Designing a minibinder against an LLM class flavin-dependent oxidoreductase

A phenylalanine sits at the end of a short strand in the target, a bacterial LLM class flavin-dependent oxidoreductase, with a loop and a helix just beyond it. The binder is an 85-residue miniprotein. All structures and binding outcomes here come from computation, and none has been measured.

Target sequence: MWREAPATFQGEHYQIENAYCEPKPDPIPPIMVGGSGEKYLLRVVAEHADWWNYIYQDRATYAHKQQVLQEHCRQVGRDYDEIVQVIASQILIAENETDLKRLQEDPAVRPVTSNGLAGTPEQITEQLLAGIQQGARRVHVSFADSPRTDGTLLFAERVLPHL

Starting binder: MKKIKKAKPNNLEEVIERIKKLLEELEKIIKRRKKKGNKIIVRPQIFFDIDDKSYTLFPTIYPKDKDKDKIDEKEEEYFRILIKD

Computed backbone of the complex, before any changes:
Amino acid sequence: MWREAPATFQGEHYQIENAYCEPKPDPIPPIMVGGSGEKYLLRVVAEHADWWNYIYQDRATYAHKQQVLQEHCRQVGRDYDEIVQVIASQILIAENETDLKRLQEDPAVRPVTSNGLAGTPEQITEQLLAGIQQGARRVHVSFADSPRTDGTLLFAERVLPHL
Amino acid sequence: MKKIKKAKPNNLEEVIERIKKLLEELEKIIKRRKKKGNKIIVRPQIFFDIDDKSYTLFPTIYPKDKDKDKIDEKEEEYFRILIKD
């Protein structure tokens, strides 16, 4: 997503001439709809979405929501396979269980509950691979230890190679 | 979709090294902004596309506009790393 750099009142030059670095948008960007409400929102996904953004919790819940979306697709004559499935998660990741517990008890770290995954690299990998096997073609993650970068780096080094 | 031509990393090790360098720059920016008393929001994100094996790191930083007057509304810096198999 592109954003502009702010201007300053002191007449300083703008920090970036254009906040859009790369890639530049294609002519028709996809429409992404986020959510999993079974009666109304998944109907909107079936009718209008190019991408479905789902906050991943576990295999069984994802499978159920997929079945609901499939039924909506059937009812409106939409090909379910046209919809690109995106799983999103807030990640709390630590090298081992001891460090994970320490982070979970740290008041400066955002709690991870129903909107994310907490675990060692192996546990996070297993959960994300499950979503991919269920049909997710994109994975969007953020990190609960922000503004620290330790979790981001650990994820990049230990999880990405296996996805 | 057309992608802007850029140098491709040869392997995942190079991707990880580029991510490390971007995170180091992010930390410098965060320290600089906090030292000047700016309130900032930091949201590093990784987007991964399964089909073309591309990775994007969005080390997003922007000022918290609710904590500033009209002088400084928003600022965003992010970097993008694309890898193709």

The starting binder has no reliably modelled position on the target. Each round makes one or more swaps in the parent sequence, the best binder so far, and is compared with it.

Round 1. Would I regret ordering K74E, as far as binding goes? Prediction: not really; binding is about unchanged. This reverses a charge in the binder's second helix, but the glutamate finds no lasting contact with the target. The parent sequence stays.

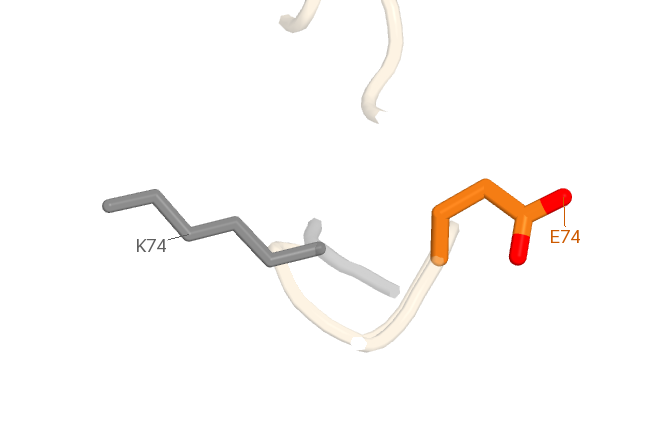
K74E, with the old binder overlaid on the new pose and no target residue near enough to draw; close-ups show old side chains in gray, new ones in orange and target residues in blue. In every panel, a dashed line is a polar contact in that particular model; the text follows the consensus of the predictions, so the two can differ.

Round 2. Will the target be bound less tightly after P44L? Prediction: no, far more tightly. Where there was no dependable pose, L44 in the binder's first strand now forms a backbone hydrogen bond with target F143 and rests against target T149. Proline lacks a backbone NH and fits poorly into sheets, so replacing it probably lets the binder's strand pair with the target's. P44L enters the parent sequence.

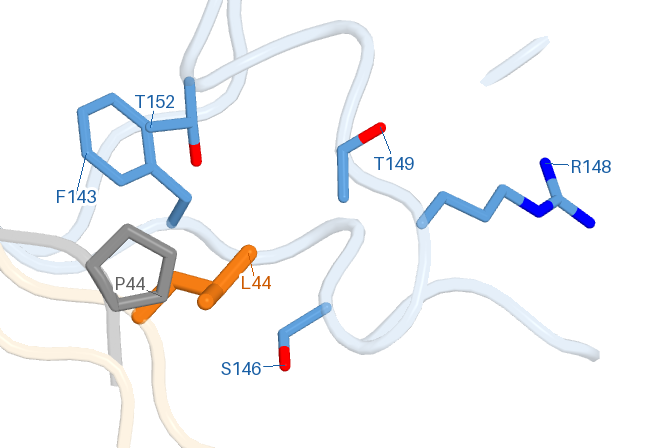
P44L with target F143, S146, R148, T149 and T152.

Round 3. D49Y: keep or toss? Prediction: toss; binding worsens. D49, farther along the same binder strand, forms a salt bridge with target R138. Tyrosine lies against that arginine but cannot balance its charge, and the pose shifts. Losing the charge pair is the likely cost, and D49 stays.

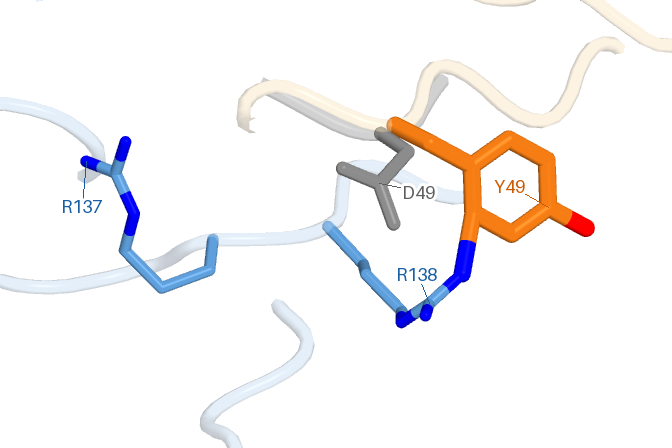
D49Y with target R137 and R138.

Round 4. Is binding enhanced by R80L? Prediction: no, it is essentially unaltered. R80, in the binder's second helix, has no stable contact, whereas leucine touches target A19. The binder also moves, and its I46 loses contact with target L160. The gain and loss may offset each other, or both may matter little. The swap is dropped.

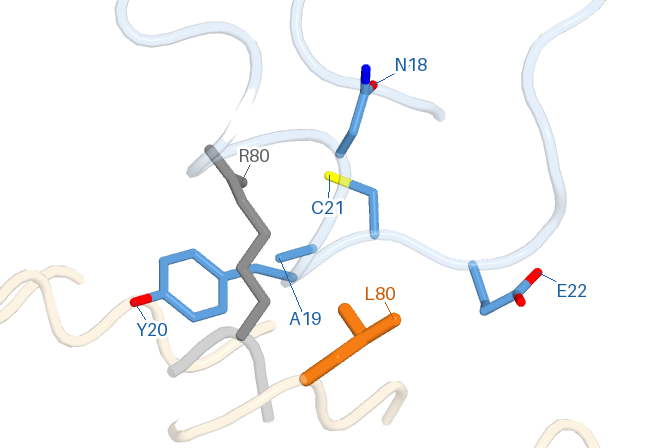
R80L with target N18, A19, Y20, C21 and E22.

Round 5. Does the E27D variant bind less well than the parent sequence? Prediction: no, about as well. E27, in the binder's first helix, touches and hydrogen-bonds to target T149, but also lies near the like charge of target D150. In a shifted pose, the shorter aspartate has no persistent contact. Relief from repulsion may compensate for the lost bond. E27 remains.

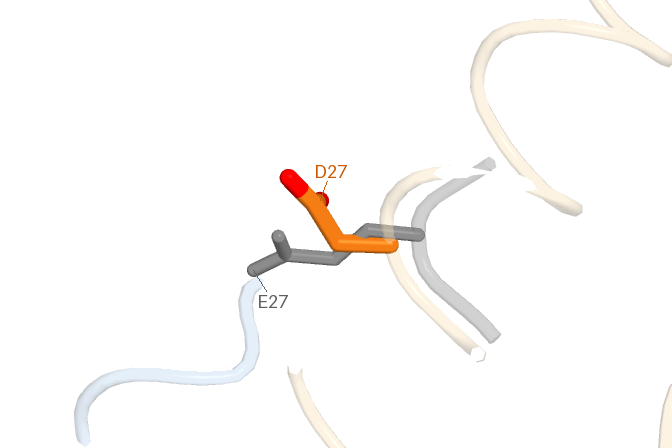
E27D, with the old binder overlaid on the new pose and no target residue within drawing range.

Round 6. Is D49F a swap I'd regret ordering? Prediction: probably; binding gets worse. Phenylalanine trades the salt bridge to target R138 for simple packing. As the pose moves, binder F48 gains contact with target V139, but binder I46 leaves target L160 and binder K53 loses a hydrogen bond to the backbone of target L163. Both aromatic replacements fall short, suggesting that the negative charge matters here. D49 is retained.

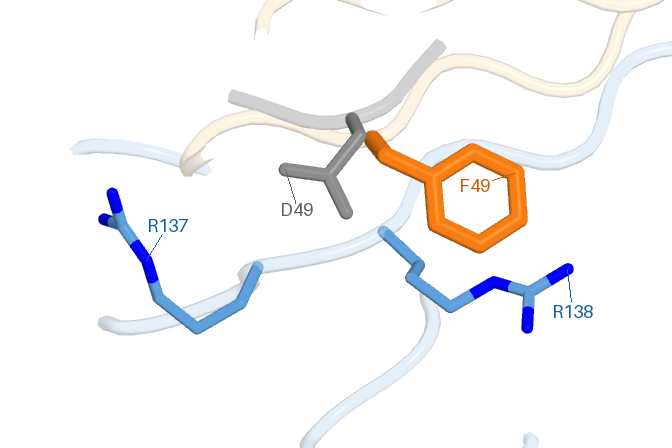
D49F with target R137 and R138.

Round 7. Will the target be held less tightly after L23D? Prediction: no, much more tightly. L23, in the binder's first helix, lies against target T149, T152 and L153. Aspartate keeps only the T149 contact and adds a hydrogen bond to it, while binder E27 lets go of that threonine.

The pose shifts too. Binder I19 moves from target A156 to T152 and L153, and binder L12 reaches target L160. A short polar side chain suits threonine's hydroxyl, and it may let the helix settle more snugly, with other residues supplying the hydrophobic packing. L23D is carried forward.

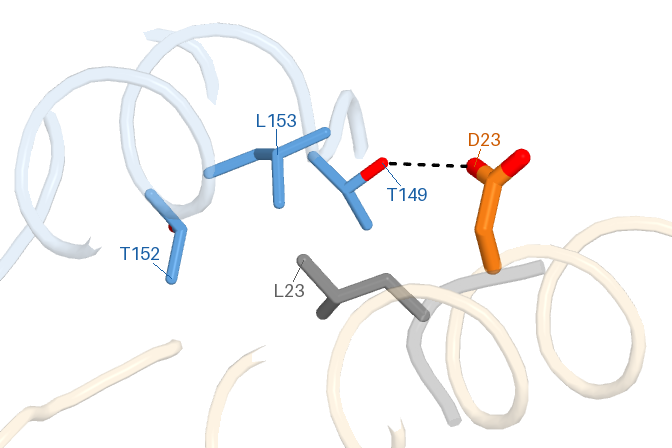
L23D with target T149, T152 and L153.

Round 8. K6T, F48I and D72K together: keep or toss? Prediction: keep; binding improves. Binder positions 6, in a loop, and 72, in the second helix, make no lasting target contact before or after. At strand position 48, isoleucine preserves the backbone hydrogen bond to target V139 and the packing against V139 and L160, while exchanging L163 for F155. In the adjusted pose, binder I50 gains target V139 and binder I46 loses target L160.

Isoleucine favors strands and plausibly suits this hydrophobic patch, but no swap is tested alone, so the credit belongs to the set. All three join the parent sequence.

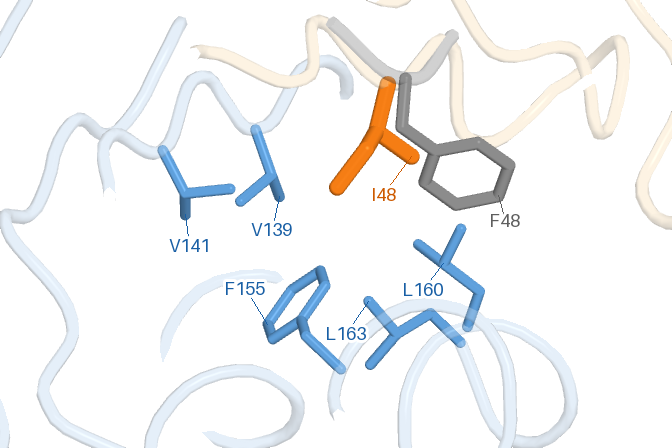
F48I with target V139, V141, F155, L160 and L163.

Round 9. Does K3E enhance binding? Prediction: no, it leaves binding essentially unaltered. The pose shifts, but neither lysine nor glutamate holds on to the target from this loop near the binder's N-terminus. The swap is set aside.

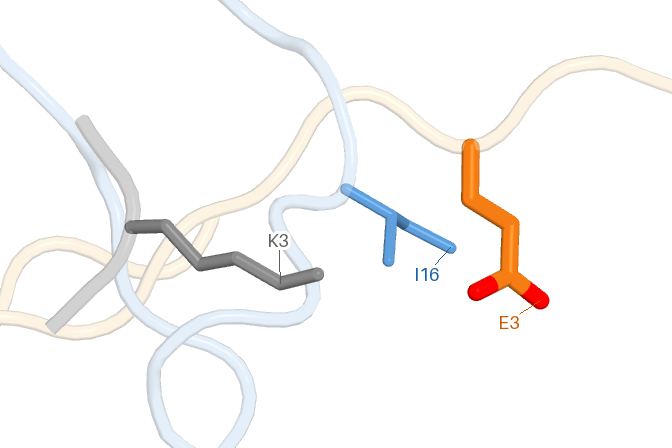
K3E near target I16, with the old binder overlaid on the new pose.

Round 10. Does a variant with K3E, A7I and K8H bind less well than the parent sequence? Prediction: no, roughly as well. None of these binder loop positions engages the target steadily, before or after. In the new pose, binder R80 touches target P29 and I31 and forms a backbone hydrogen bond with target P30. Why that brings no gain is unclear. None of the swaps is kept.

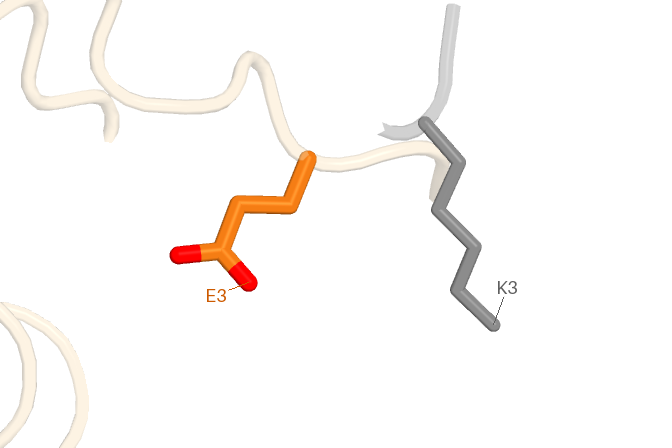
K3E, with the old binder overlaid on the new pose and no target residue close enough to show.

Round 11. Would I be sorry to have ordered K8H alone? Prediction: not really; binding stays about the same. Although the pose moves, histidine in this binder loop has no more of a lasting contact than lysine does. The parent sequence stands.

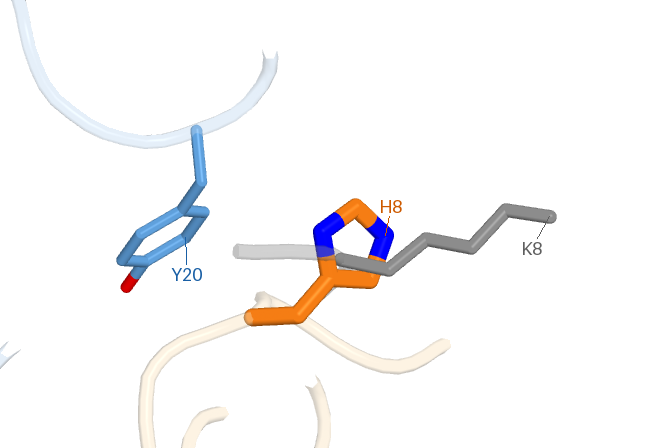
K8H near target Y20, with the old binder overlaid on the new pose.

Round 12. Will the target be bound less tightly after R18K? Prediction: no, about equally tightly. The swap preserves a positive charge in the binder's first helix. The pose shifts, but neither side chain makes a stable target contact. R18 stays.

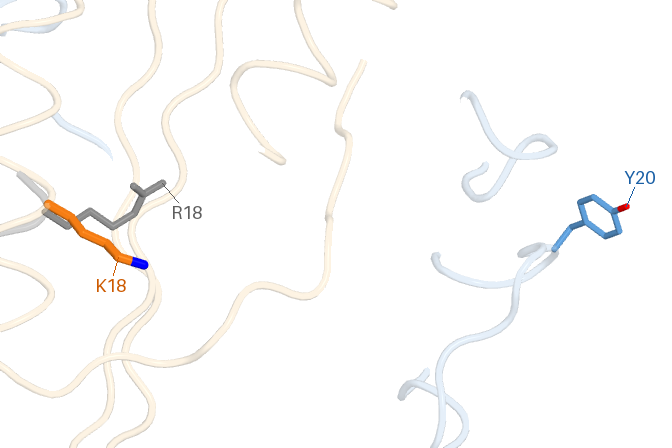
R18K with target Y20.

Round 13. I81V: keep or toss? Prediction: either; binding is practically unaffected. I81, in the binder's second helix, only grazes target E17, and the smaller valine loses that touch as the pose shifts. So faint a contact probably contributes little. The parent sequence keeps I81.

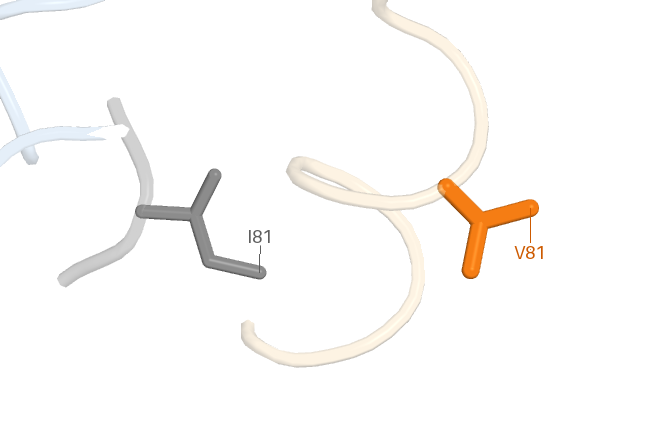
I81V, with the old binder overlaid on the new pose and no target residue near enough to appear.

Round 14. Is binding enhanced in the F47P variant? Prediction: no, it is greatly diminished. F47 rests on target H140, midway along the binder's first strand. With proline there, the binder can no longer be placed reliably. Besides removing the ring contact, proline probably distorts the strand between binder I46 and I48, which both hydrogen-bond to the target's backbone. F47 stays.

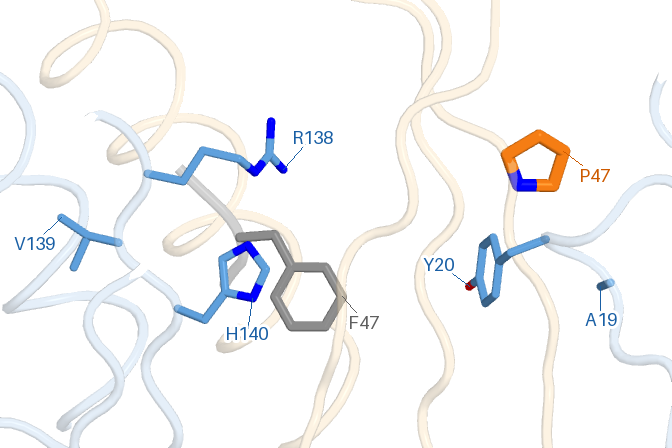
F47P overlaid on the parent's pose, with target A19, Y20, R138, V139 and H140.

Round 15. Does the I46N variant bind less well than the parent sequence? Prediction: yes, less well. Binder I46 forms a backbone hydrogen bond with target V141 and nestles against target F143 and T152. Asparagine keeps the bond, but its packing moves to V141.

The pose changes, and binder L44 loses its backbone bond to target F143. Binder I16 slides from target A156 to L153, and binder I83 replaces L12 against target L160. A polar amide probably suits this largely hydrophobic spot poorly, loosening the neighboring strand pairing. The swap is discarded.

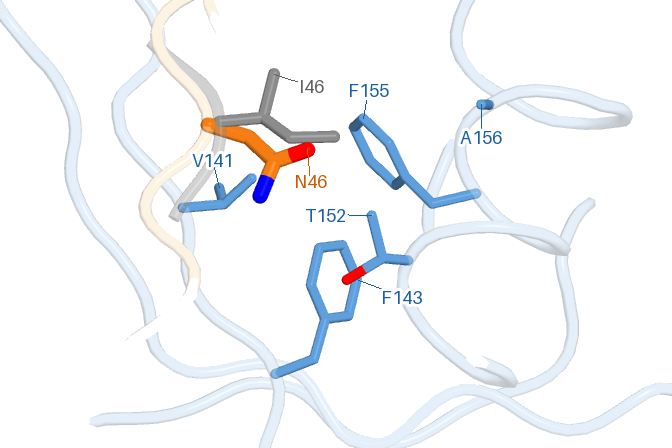
I46N with target V141, F143, T152, F155 and A156.

The best design overall comes from round 8 and carries K6T, L23D, P44L, F48I and D72K. Its interface is modelled with confidence, and it is predicted to bind far better than the starting binder.

Final binder: MKKIKTAKPNNLEEVIERIKKLDEELEKIIKRRKKKGNKIIVRLQIFIDIDDKSYTLFPTIYPKDKDKDKIKEKEEEYFRILIKD

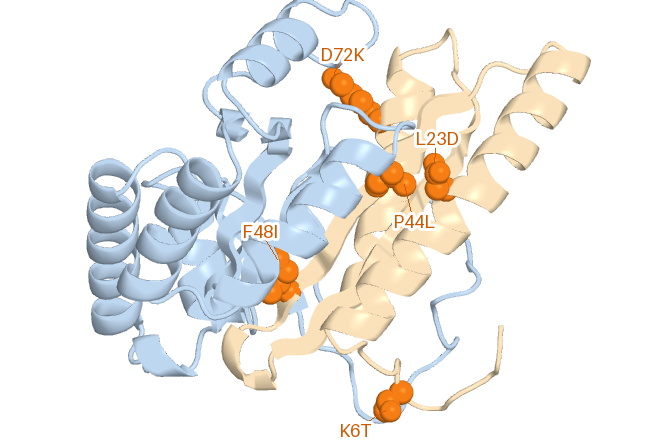
The final complex, with the target in pale blue, the binder in pale orange and side chains that differ from the start as orange spheres.

For this target, the predictions favor a binder strand that pairs with the target's own. Binder L44, I46, I48 and I50 form backbone hydrogen bonds with target F143, V141, V139 and R137, respectively. Hydrophobic side chains suit these positions, with I46 against target F143 and T152, and I48 against target V139, F155 and L160. Between them, binder F47 covers target H140. An acidic residue is favored at binder position 49 to meet target R138, and binder D51 pairs similarly with target R137.

The predictions also favor a helix alongside that strand. Binder L12, I16 and I19 provide hydrophobic packing along the target helix from T152 to P161, while the short, polar D23 hydrogen-bonds to target T149.

The choices to avoid, on these predictions, are proline at binder positions 44 and 47, asparagine at 46, and aromatic replacements for D49. Swaps confined to the binder's N-terminal loop or second helix make little predicted difference.